The target is ArsD from Bacillaceae, a metallochaperone that passes arsenite to an efflux transporter.

Target sequence: MPKIEIFDPALCCSTGVCGPDVDPELTRFAKLHVELQRAGVDASRYNLSQEPGPFVENPEVGAIINEDLSLLPLTAIDGKVVKKGAYPTEAELMDWLQLDEGALRPKQPKNAINLL

Starting binder, a 93-residue minibinder: HNKKRFEFFKPEYEGVDDVDVTVIEDEDYETGEIIYIAFVDIYYKGEEFSYFFMVYKGEVYDSLVDVKNEKLARKLAKLARRIFFKALKLFLQ

Here is the predicted structure of the unmutated complex.
Amino acid sequence: MPKIEIFDPALCCSTGVCGPDVDPELTRFAKLHVELQRAGVDASRYNLSQEPGPFVENPEVGAIINEDLSLLPLTAIDGKVVKKGAYPTEAELMDWLQLDEGALRPKQPKNAINLL
Amino acid sequence: HNKKRFEFFKPEYEGVDDVDVTVIEDEDYETGEIIYIAFVDIYYKGEEFSYFFMVYKGEVYDSLVDVKNEKLARKLAKLARRIFFKALKLFLQ
């Protein structure tokens, strides 16, 4: 299964959802990230201000941010940048990660609390 | 990053097939404030309704997450809120 990496801008917290002015795009992607982890996908997010190492260790990412920081967030699949300037949609994730329809949803009902 | 998994039984509400709750403990990097984020997914008559909740500095914030039928989602919003507070109480013990 491919590894997905999200190179975040310098967000105020790991999800970026941290304050009274909640960005709907960050909320949307925070949920998708939870669903990826729940589905057993190798999914990581890196914050520019907290985890600069991954940004410089990937030459393609490094080159992009040196040219224009406003191109964050970046999405990489197995180290190759596939999207710039916006978070992935569910459809893009399913395509890039070769996921079956419904893979990010529970396959059978259960009353459970997932803490991440 | 305290991660816990709780069992949570389905509420008695006509048409609700299942509920799934995820709670995330996050931290504001500048202030050290603890942030609680929750996603409450209600499966109602085969359709998913997703709710976002956040507790930040003692205040509760909420919104719908990428739902198509907002009118029906708002009908279920009180149920989602009750589920959130129950889940948060269990998380905080």

The site has three parts: a cysteine-rich loop from Leu11 to Val22, a helix face from Thr27 to Arg38, and a tail from Arg105 onward. The starting binder meets them mainly with its β-strands. Every statement about binding here rests on a prediction of the interface, so structures and outcomes alike are computed, not measured. Replacements are always in the binder, and each design is made from and compared with the current lead, initially the starting binder.

We begin with R5Y, D26I and F39E, and predicted affinity falls sharply. No reliable bound arrangement emerges, so only the old contacts can guide us. The binder's Arg5 has no steady partner, but its Asp26 hydrogen-bonds to the backbone and side chains of the target's Ser14 and Thr15, which isoleucine cannot do. Its Phe39 lies against Thr27, Ala30 and Lys31 of the target helix, where glutamate would put a charge in place of a ring. Either loss could matter.

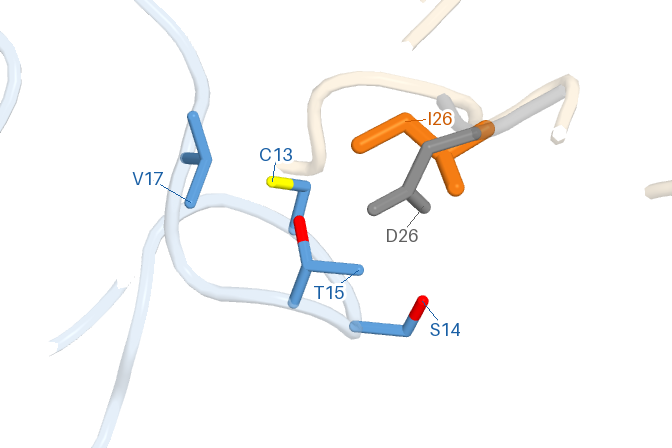
D26I laid onto the earlier pose near the target's Cys13, Ser14, Thr15 and Val17, with the old side chain gray, the new one orange and target residues blue. In every panel, a dashed line is a polar contact in that particular model; the description keeps to bonds found in a majority of the models.

With R5E and E48D, computed binding is essentially unchanged. The binder's Glu5 gains a salt bridge to the target's Arg38, while the shorter Asp48 pairs with the target's Arg105 instead of Lys31. An extra modelled salt bridge need not bring a gain, perhaps because exposed charges are already well served by water.

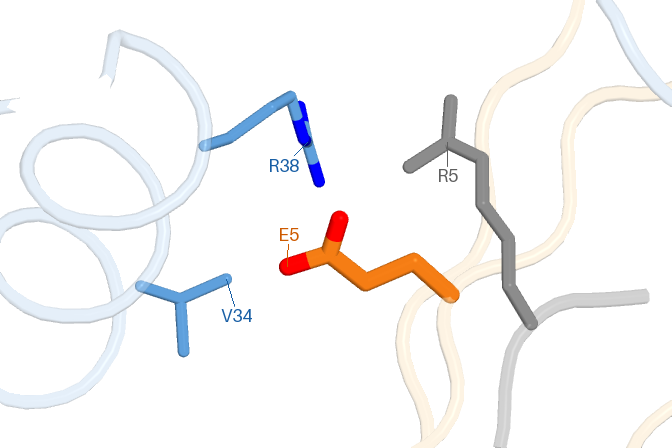
R5E beside the target's Val34 and Arg38, with the old binder laid onto the new pose.

The design carrying Y29W and F39L is a poorer predicted binder. Its Trp29 keeps the backbone hydrogen bond to the target's Cys12 and reaches Leu11, but lacks tyrosine's bond to the Ser14 backbone. On the target helix, the binder's Leu39 touches Lys31 and Val34, giving up Thr27 and Ala30. The binder's Asp26 also loses a hydrogen bond to the target's Thr15, so both loop and helix contacts are disturbed.

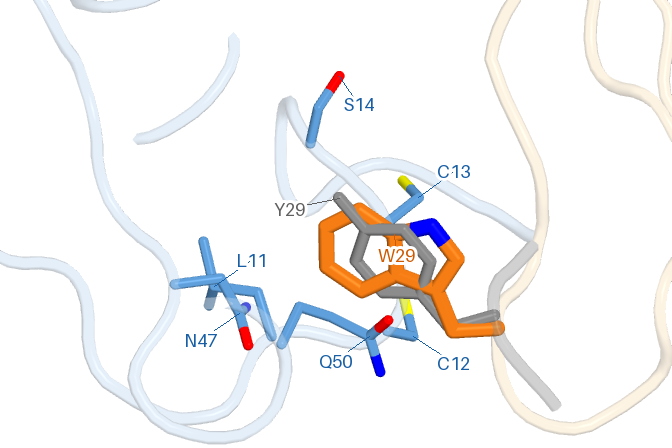
Y29W among the target's Leu11, Cys12, Cys13, Ser14, Asn47 and Gln50.

Next come K3M and E7F, and predicted affinity rises. Direct contacts explain little: binder position 3 has no steady partner before or after, and position 7 goes from grazing the target's Asn111 to grazing Ile113. The pose shifts, however, and the binder's Asn2, Lys4 and Phe6 gain contacts with the target's Ser14, Gln37 and Val34, respectively. Removing two charges may let the first strand settle differently. This design becomes the current lead, and both replacements carry forward.

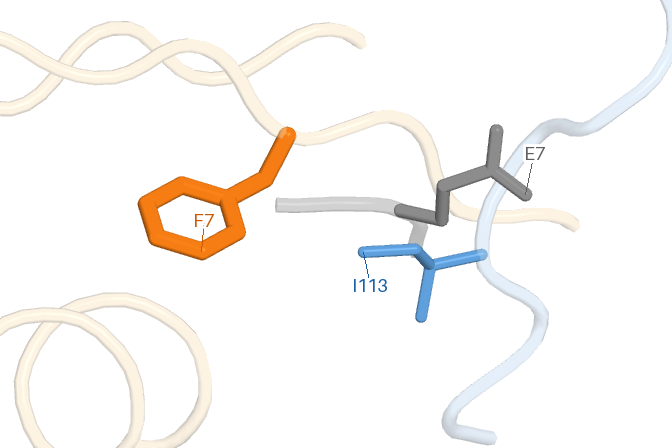
E7F near the target's Ile113, with the old binder laid onto the new pose.

Y43F with M54Q leaves predicted affinity about level. The binder's Phe43 rests against the target's Arg105 as tyrosine did, suggesting that the hydroxyl is dispensable. Its Gln54 exchanges methionine's nonpolar contact with the target's Val17 for a hydrogen bond to the Gly19 backbone, apparently an even trade.

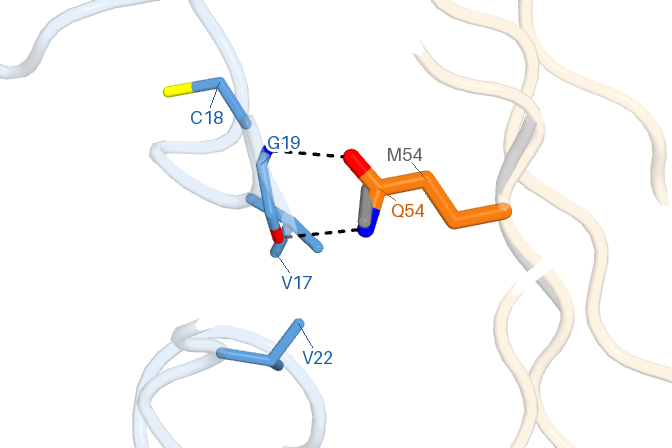
M54Q beside the target's Val17, Cys18, Gly19 and Val22.

After K10N and F39M, computed binding goes down steeply. Binder position 10 loses its hydrogen bond to the target's Gln108 and touches Leu115 instead. At binder position 39, methionine reaches only Lys31 of the three target residues that phenylalanine covered. A flexible nonpolar chain may be a poor substitute for a broad, flat ring, although the two replacements are not separated here.

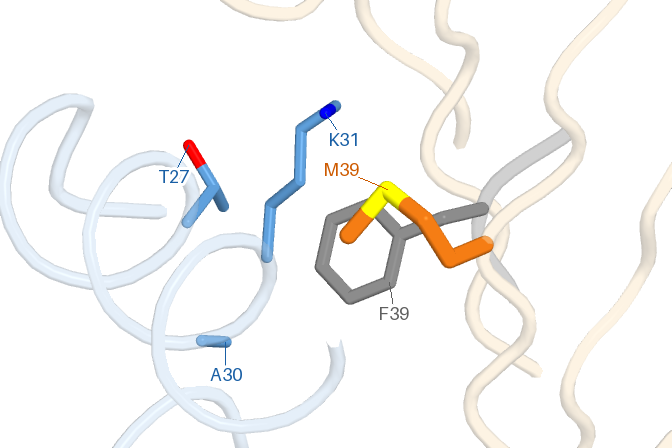
F39M facing the target's Thr27, Ala30 and Lys31.

S50R and F52L together make no appreciable difference to predicted affinity. The binder's Arg50 brings a positive charge near the target's Lys31, whose salt bridge to the binder's Glu48 disappears. Where the binder's Phe52 touched the target's Val17, Val22 and Thr27, leucine keeps only Thr27. Both changes look unfavorable, and the contacts do not explain why they are tolerated.

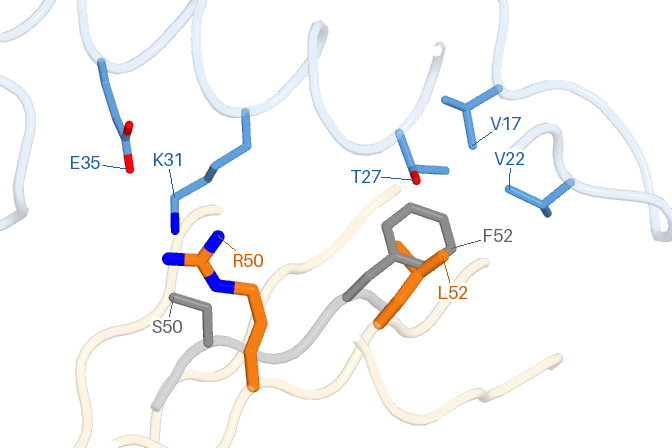
F52L and S50R with the target's Val17, Val22, Thr27, Lys31 and Glu35.

Combining F8P, S50D and F52Y gives a much poorer predicted binder. The pose moves, and none of the three new residues holds a steady contact. In the current lead, the binder's Phe8 lies against the target's Pro109 and Ala112 and shares a backbone hydrogen bond with Ile113. Proline has no backbone NH and suits a strand badly. The binder's Asp50 finds no salt bridge with the target's Lys31, and its Tyr52 adds a hydroxyl to a ring that had mostly nonpolar neighbors.

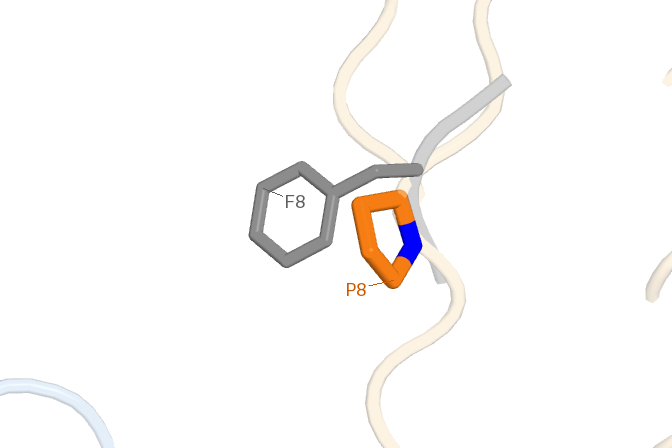
F8P with the old binder laid onto the new pose and no target residue close enough to draw.

Predicted affinity decreases with K4E, F39A and F52N. The binder's Glu4 touches the target's Val34 but lacks lysine's hydrogen bond to Gln37. Its Ala39 retains only the target's Lys31, and its Asn52 only Thr27. Removing two neighboring rings plausibly leaves the target helix and adjoining loop less well covered.

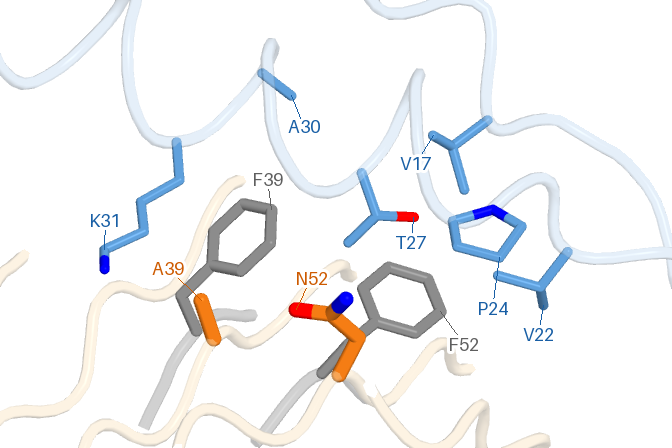
F52N and F39A near the target's Val17, Val22, Pro24, Thr27, Ala30 and Lys31.

Now take D26E, F39L and F52Y: computed binding goes down by a wide margin, and no dependable pose is found. Each replacement sounds conservative. Yet glutamate's extra carbon could carry the binder's carboxylate past the target's Ser14 and Thr15, and both rings facing the target's Thr27 change at once. Keeping a residue's chemical class does not guarantee keeping its fit.

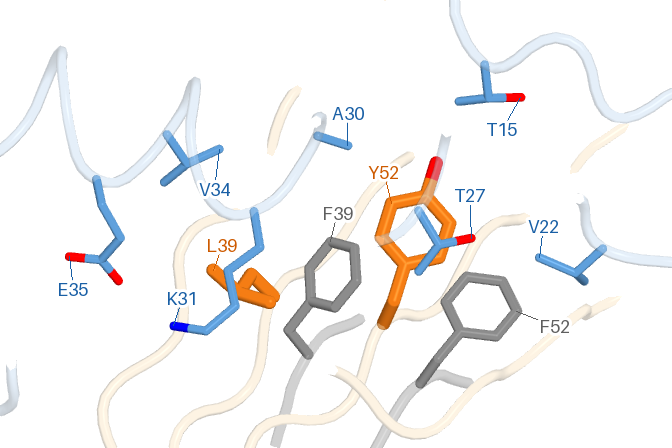
F52Y and F39L with the target's Thr15, Val22, Thr27, Ala30, Lys31, Val34 and Glu35.

For D26L, D66L and L90I, predicted affinity falls a long way, again without a credible pose. In the current lead, the binder's Asp66 only brushes the target's Arg28, and its Leu90 has no steady partner. That makes Asp26 the main suspect, since leucine can make none of its side-chain hydrogen bonds to the target loop. Effects on the binder's own fold remain possible.

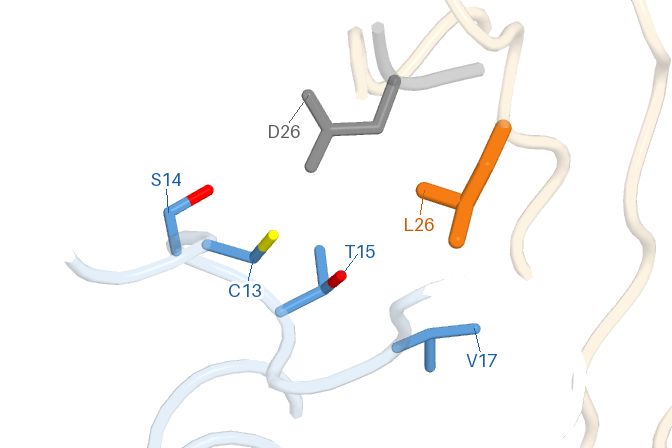
D26L beside the target's Cys13, Ser14, Thr15 and Val17.

K10A and E48R yield a comparable predicted binder. Reversing the charge at binder position 48 swaps its partners: glutamate paired with the target's Lys31 and sat near Glu35, whereas arginine sits near Lys31 and pairs with Glu35 and Glu90. This mixed patch seems to accept either sign. The binder's Ala10 trades the target's Gln108 for Leu115, just as Asn10 did, which points toward F39M as the costlier half of that earlier pair.

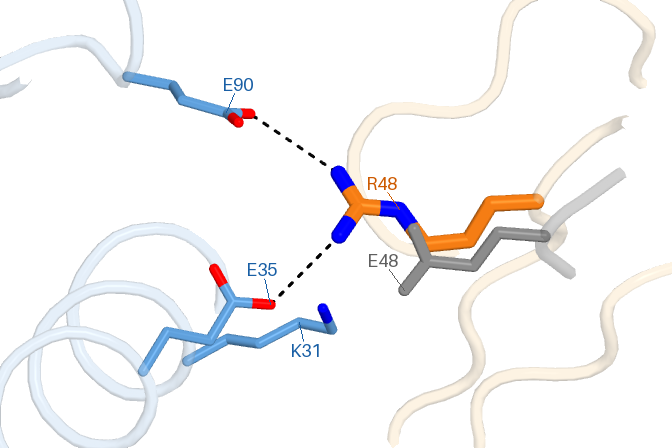
E48R among the target's Lys31, Glu35 and Glu90.

With F9L, F52H and D66E, predicted affinity decreases greatly. The pose shifts, and binder position 9 moves from the target's Leu115 to Lys110, while position 66 loses its faint touch on Arg28. The binder's His52 hardly reaches the target's Thr27 and misses both valines. A smaller, more polar ring may suit this patch badly, though the other replacements could share the blame.

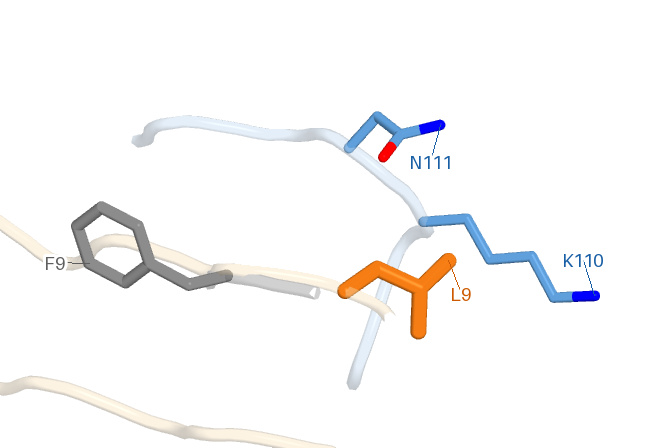
F9L near the target's Lys110 and Asn111, with the old binder laid onto the new pose.

Computed binding holds steady under Y29I and E48R. The binder's Arg48 again pairs with the target's Glu35 and Glu90. Its Ile29 loses tyrosine's contacts with the target's Ser14 but keeps the backbone hydrogen bond to Cys12 and still touches Cys12, Cys13 and Gln50. An aromatic ring therefore seems optional here.

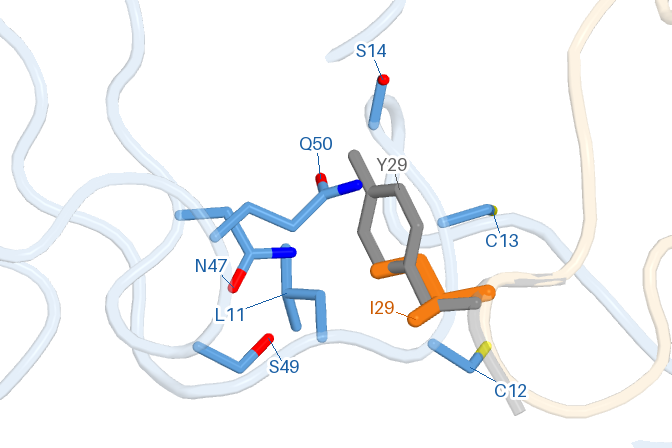
Y29I with the target's Leu11, Cys12, Cys13, Ser14, Asn47, Ser49 and Gln50.

F39L paired with F52M makes a far poorer predicted binder. In a shifted pose, the binder's Leu39 leaves the target's Thr27 and Ala30 for Val34. Its Met52 abandons the target's Val17, Val22 and Thr27 for Ala30 and Lys31. Both side chains remain nonpolar, so shape is the likelier problem.

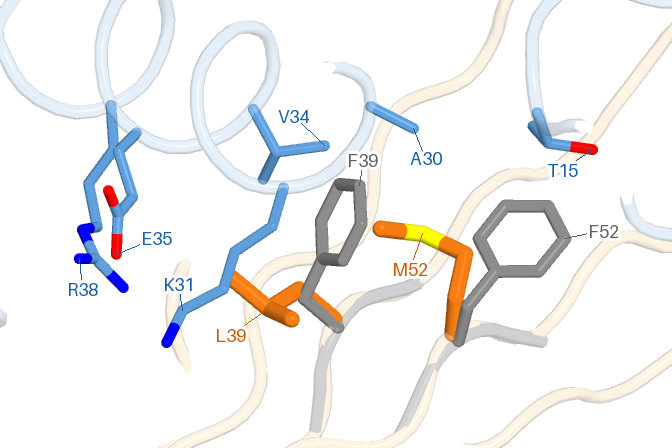
F52M and F39L near the target's Thr15, Ala30, Lys31, Val34, Glu35 and Arg38, with the old binder laid onto the new pose.

Under F6R and Y43V, predicted affinity stays much the same. The binder's Arg6 gives up the target's Val34 and lies against the like-charged Arg38, while its Val43 no longer reaches Arg105. New contacts from the binder's Lys10 and Glu12 to the target's tail may compensate.

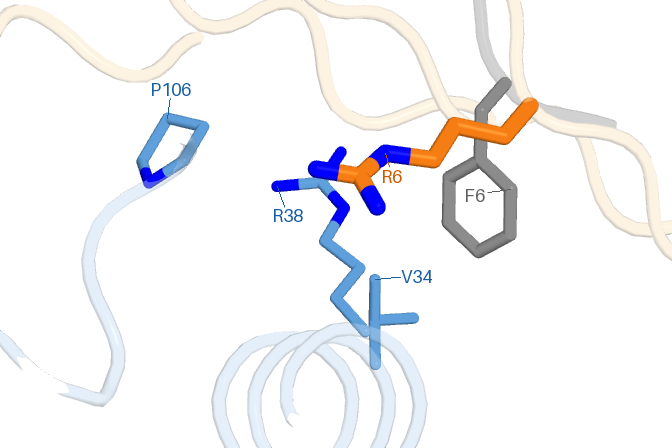
F6R near the target's Val34, Arg38 and Pro106.

K4R and M54Q bring no clear change in computed binding. The binder's Arg4 preserves lysine's hydrogen bond to the target's Gln37, as another long donor might. Its Gln54 again leaves the target's Val17 and bonds to the Gly19 backbone, supporting the idea that this position can be polar or nonpolar.

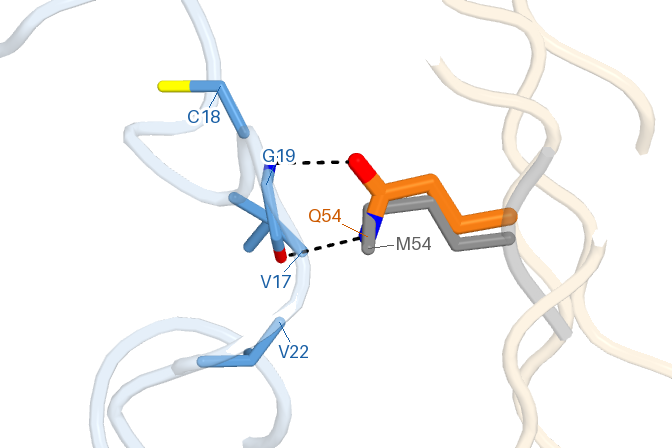
M54Q with the target's Val17, Cys18, Gly19 and Val22.

With D18F, T22N and E48R, predicted affinity increases. The binder's Asp18 touched only the target's Gln108, whereas Phe18 also covers Pro106 and Pro109, and proline rings are good partners for an aromatic face. Its Asn22 keeps threonine's contact with the target's Val34 and hydrogen bond to Arg38. Its Arg48 pairs with the target's Glu35 instead of Lys31 and lies against Arg105. Since E48R appeared twice without a gain, D18F is the most plausible contributor, though it is never tested alone. All three replacements pass into the current lead.

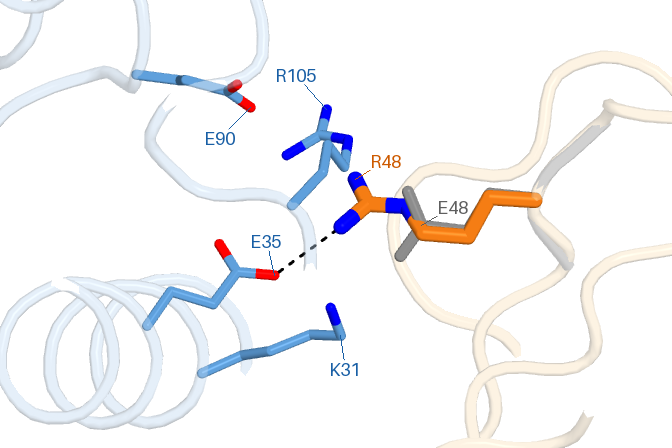
E48R among the target's Lys31, Glu35, Glu90 and Arg105.

That design is the best overall. It carries K3M, E7F, D18F, T22N and E48R, has a confidently modelled interface, and is a far better predicted binder than the start. Its Met3 now rests against the target's Val34 and Gln37, and its Phe7 against Pro106 and Pro109.

Final binder: HNMKRFFFFKPEYEGVDFVDVNVIEDEDYETGEIIYIAFVDIYYKGERFSYFFMVYKGEVYDSLVDVKNEKLARKLAKLARRIFFKALKLFLQ

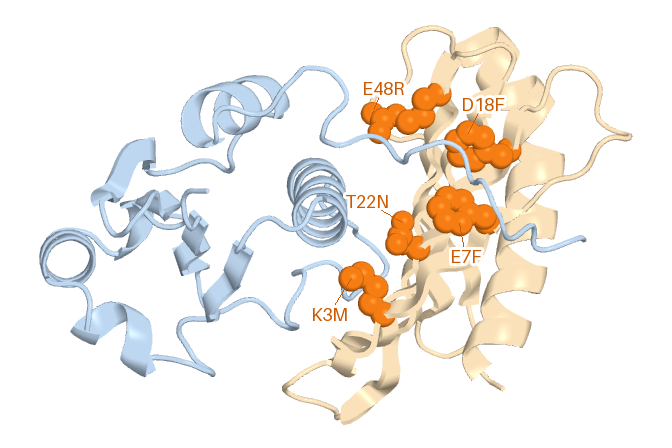
The final complex, with the target pale blue, the binder pale orange and side chains that differ from the start as orange spheres.

What does this target want? The predictions favor aspartate at binder position 26, hydrogen-bonding to the target's Ser14 and Thr15, and phenylalanine at position 39, covering the helix from Thr27 to Val34. Every design that changes either has lower predicted affinity, always alongside other replacements. Binder position 52 favors phenylalanine against the target's Val17, Val22 and Thr27, with leucine the only substitute seen to be tolerated. The gains come with methionine at binder position 3 and aromatic rings at 7 and 18, facing the target's helix and tail prolines, respectively.

There is more freedom at binder positions 29, 43, 48 and 54, and rearranging surface charges alone shows little predicted benefit. The predictions argue against lengthening Asp26 or making it nonpolar, giving up the ring at 39, placing polar side chains at 52 and, less certainly, putting proline in the binder's first strand.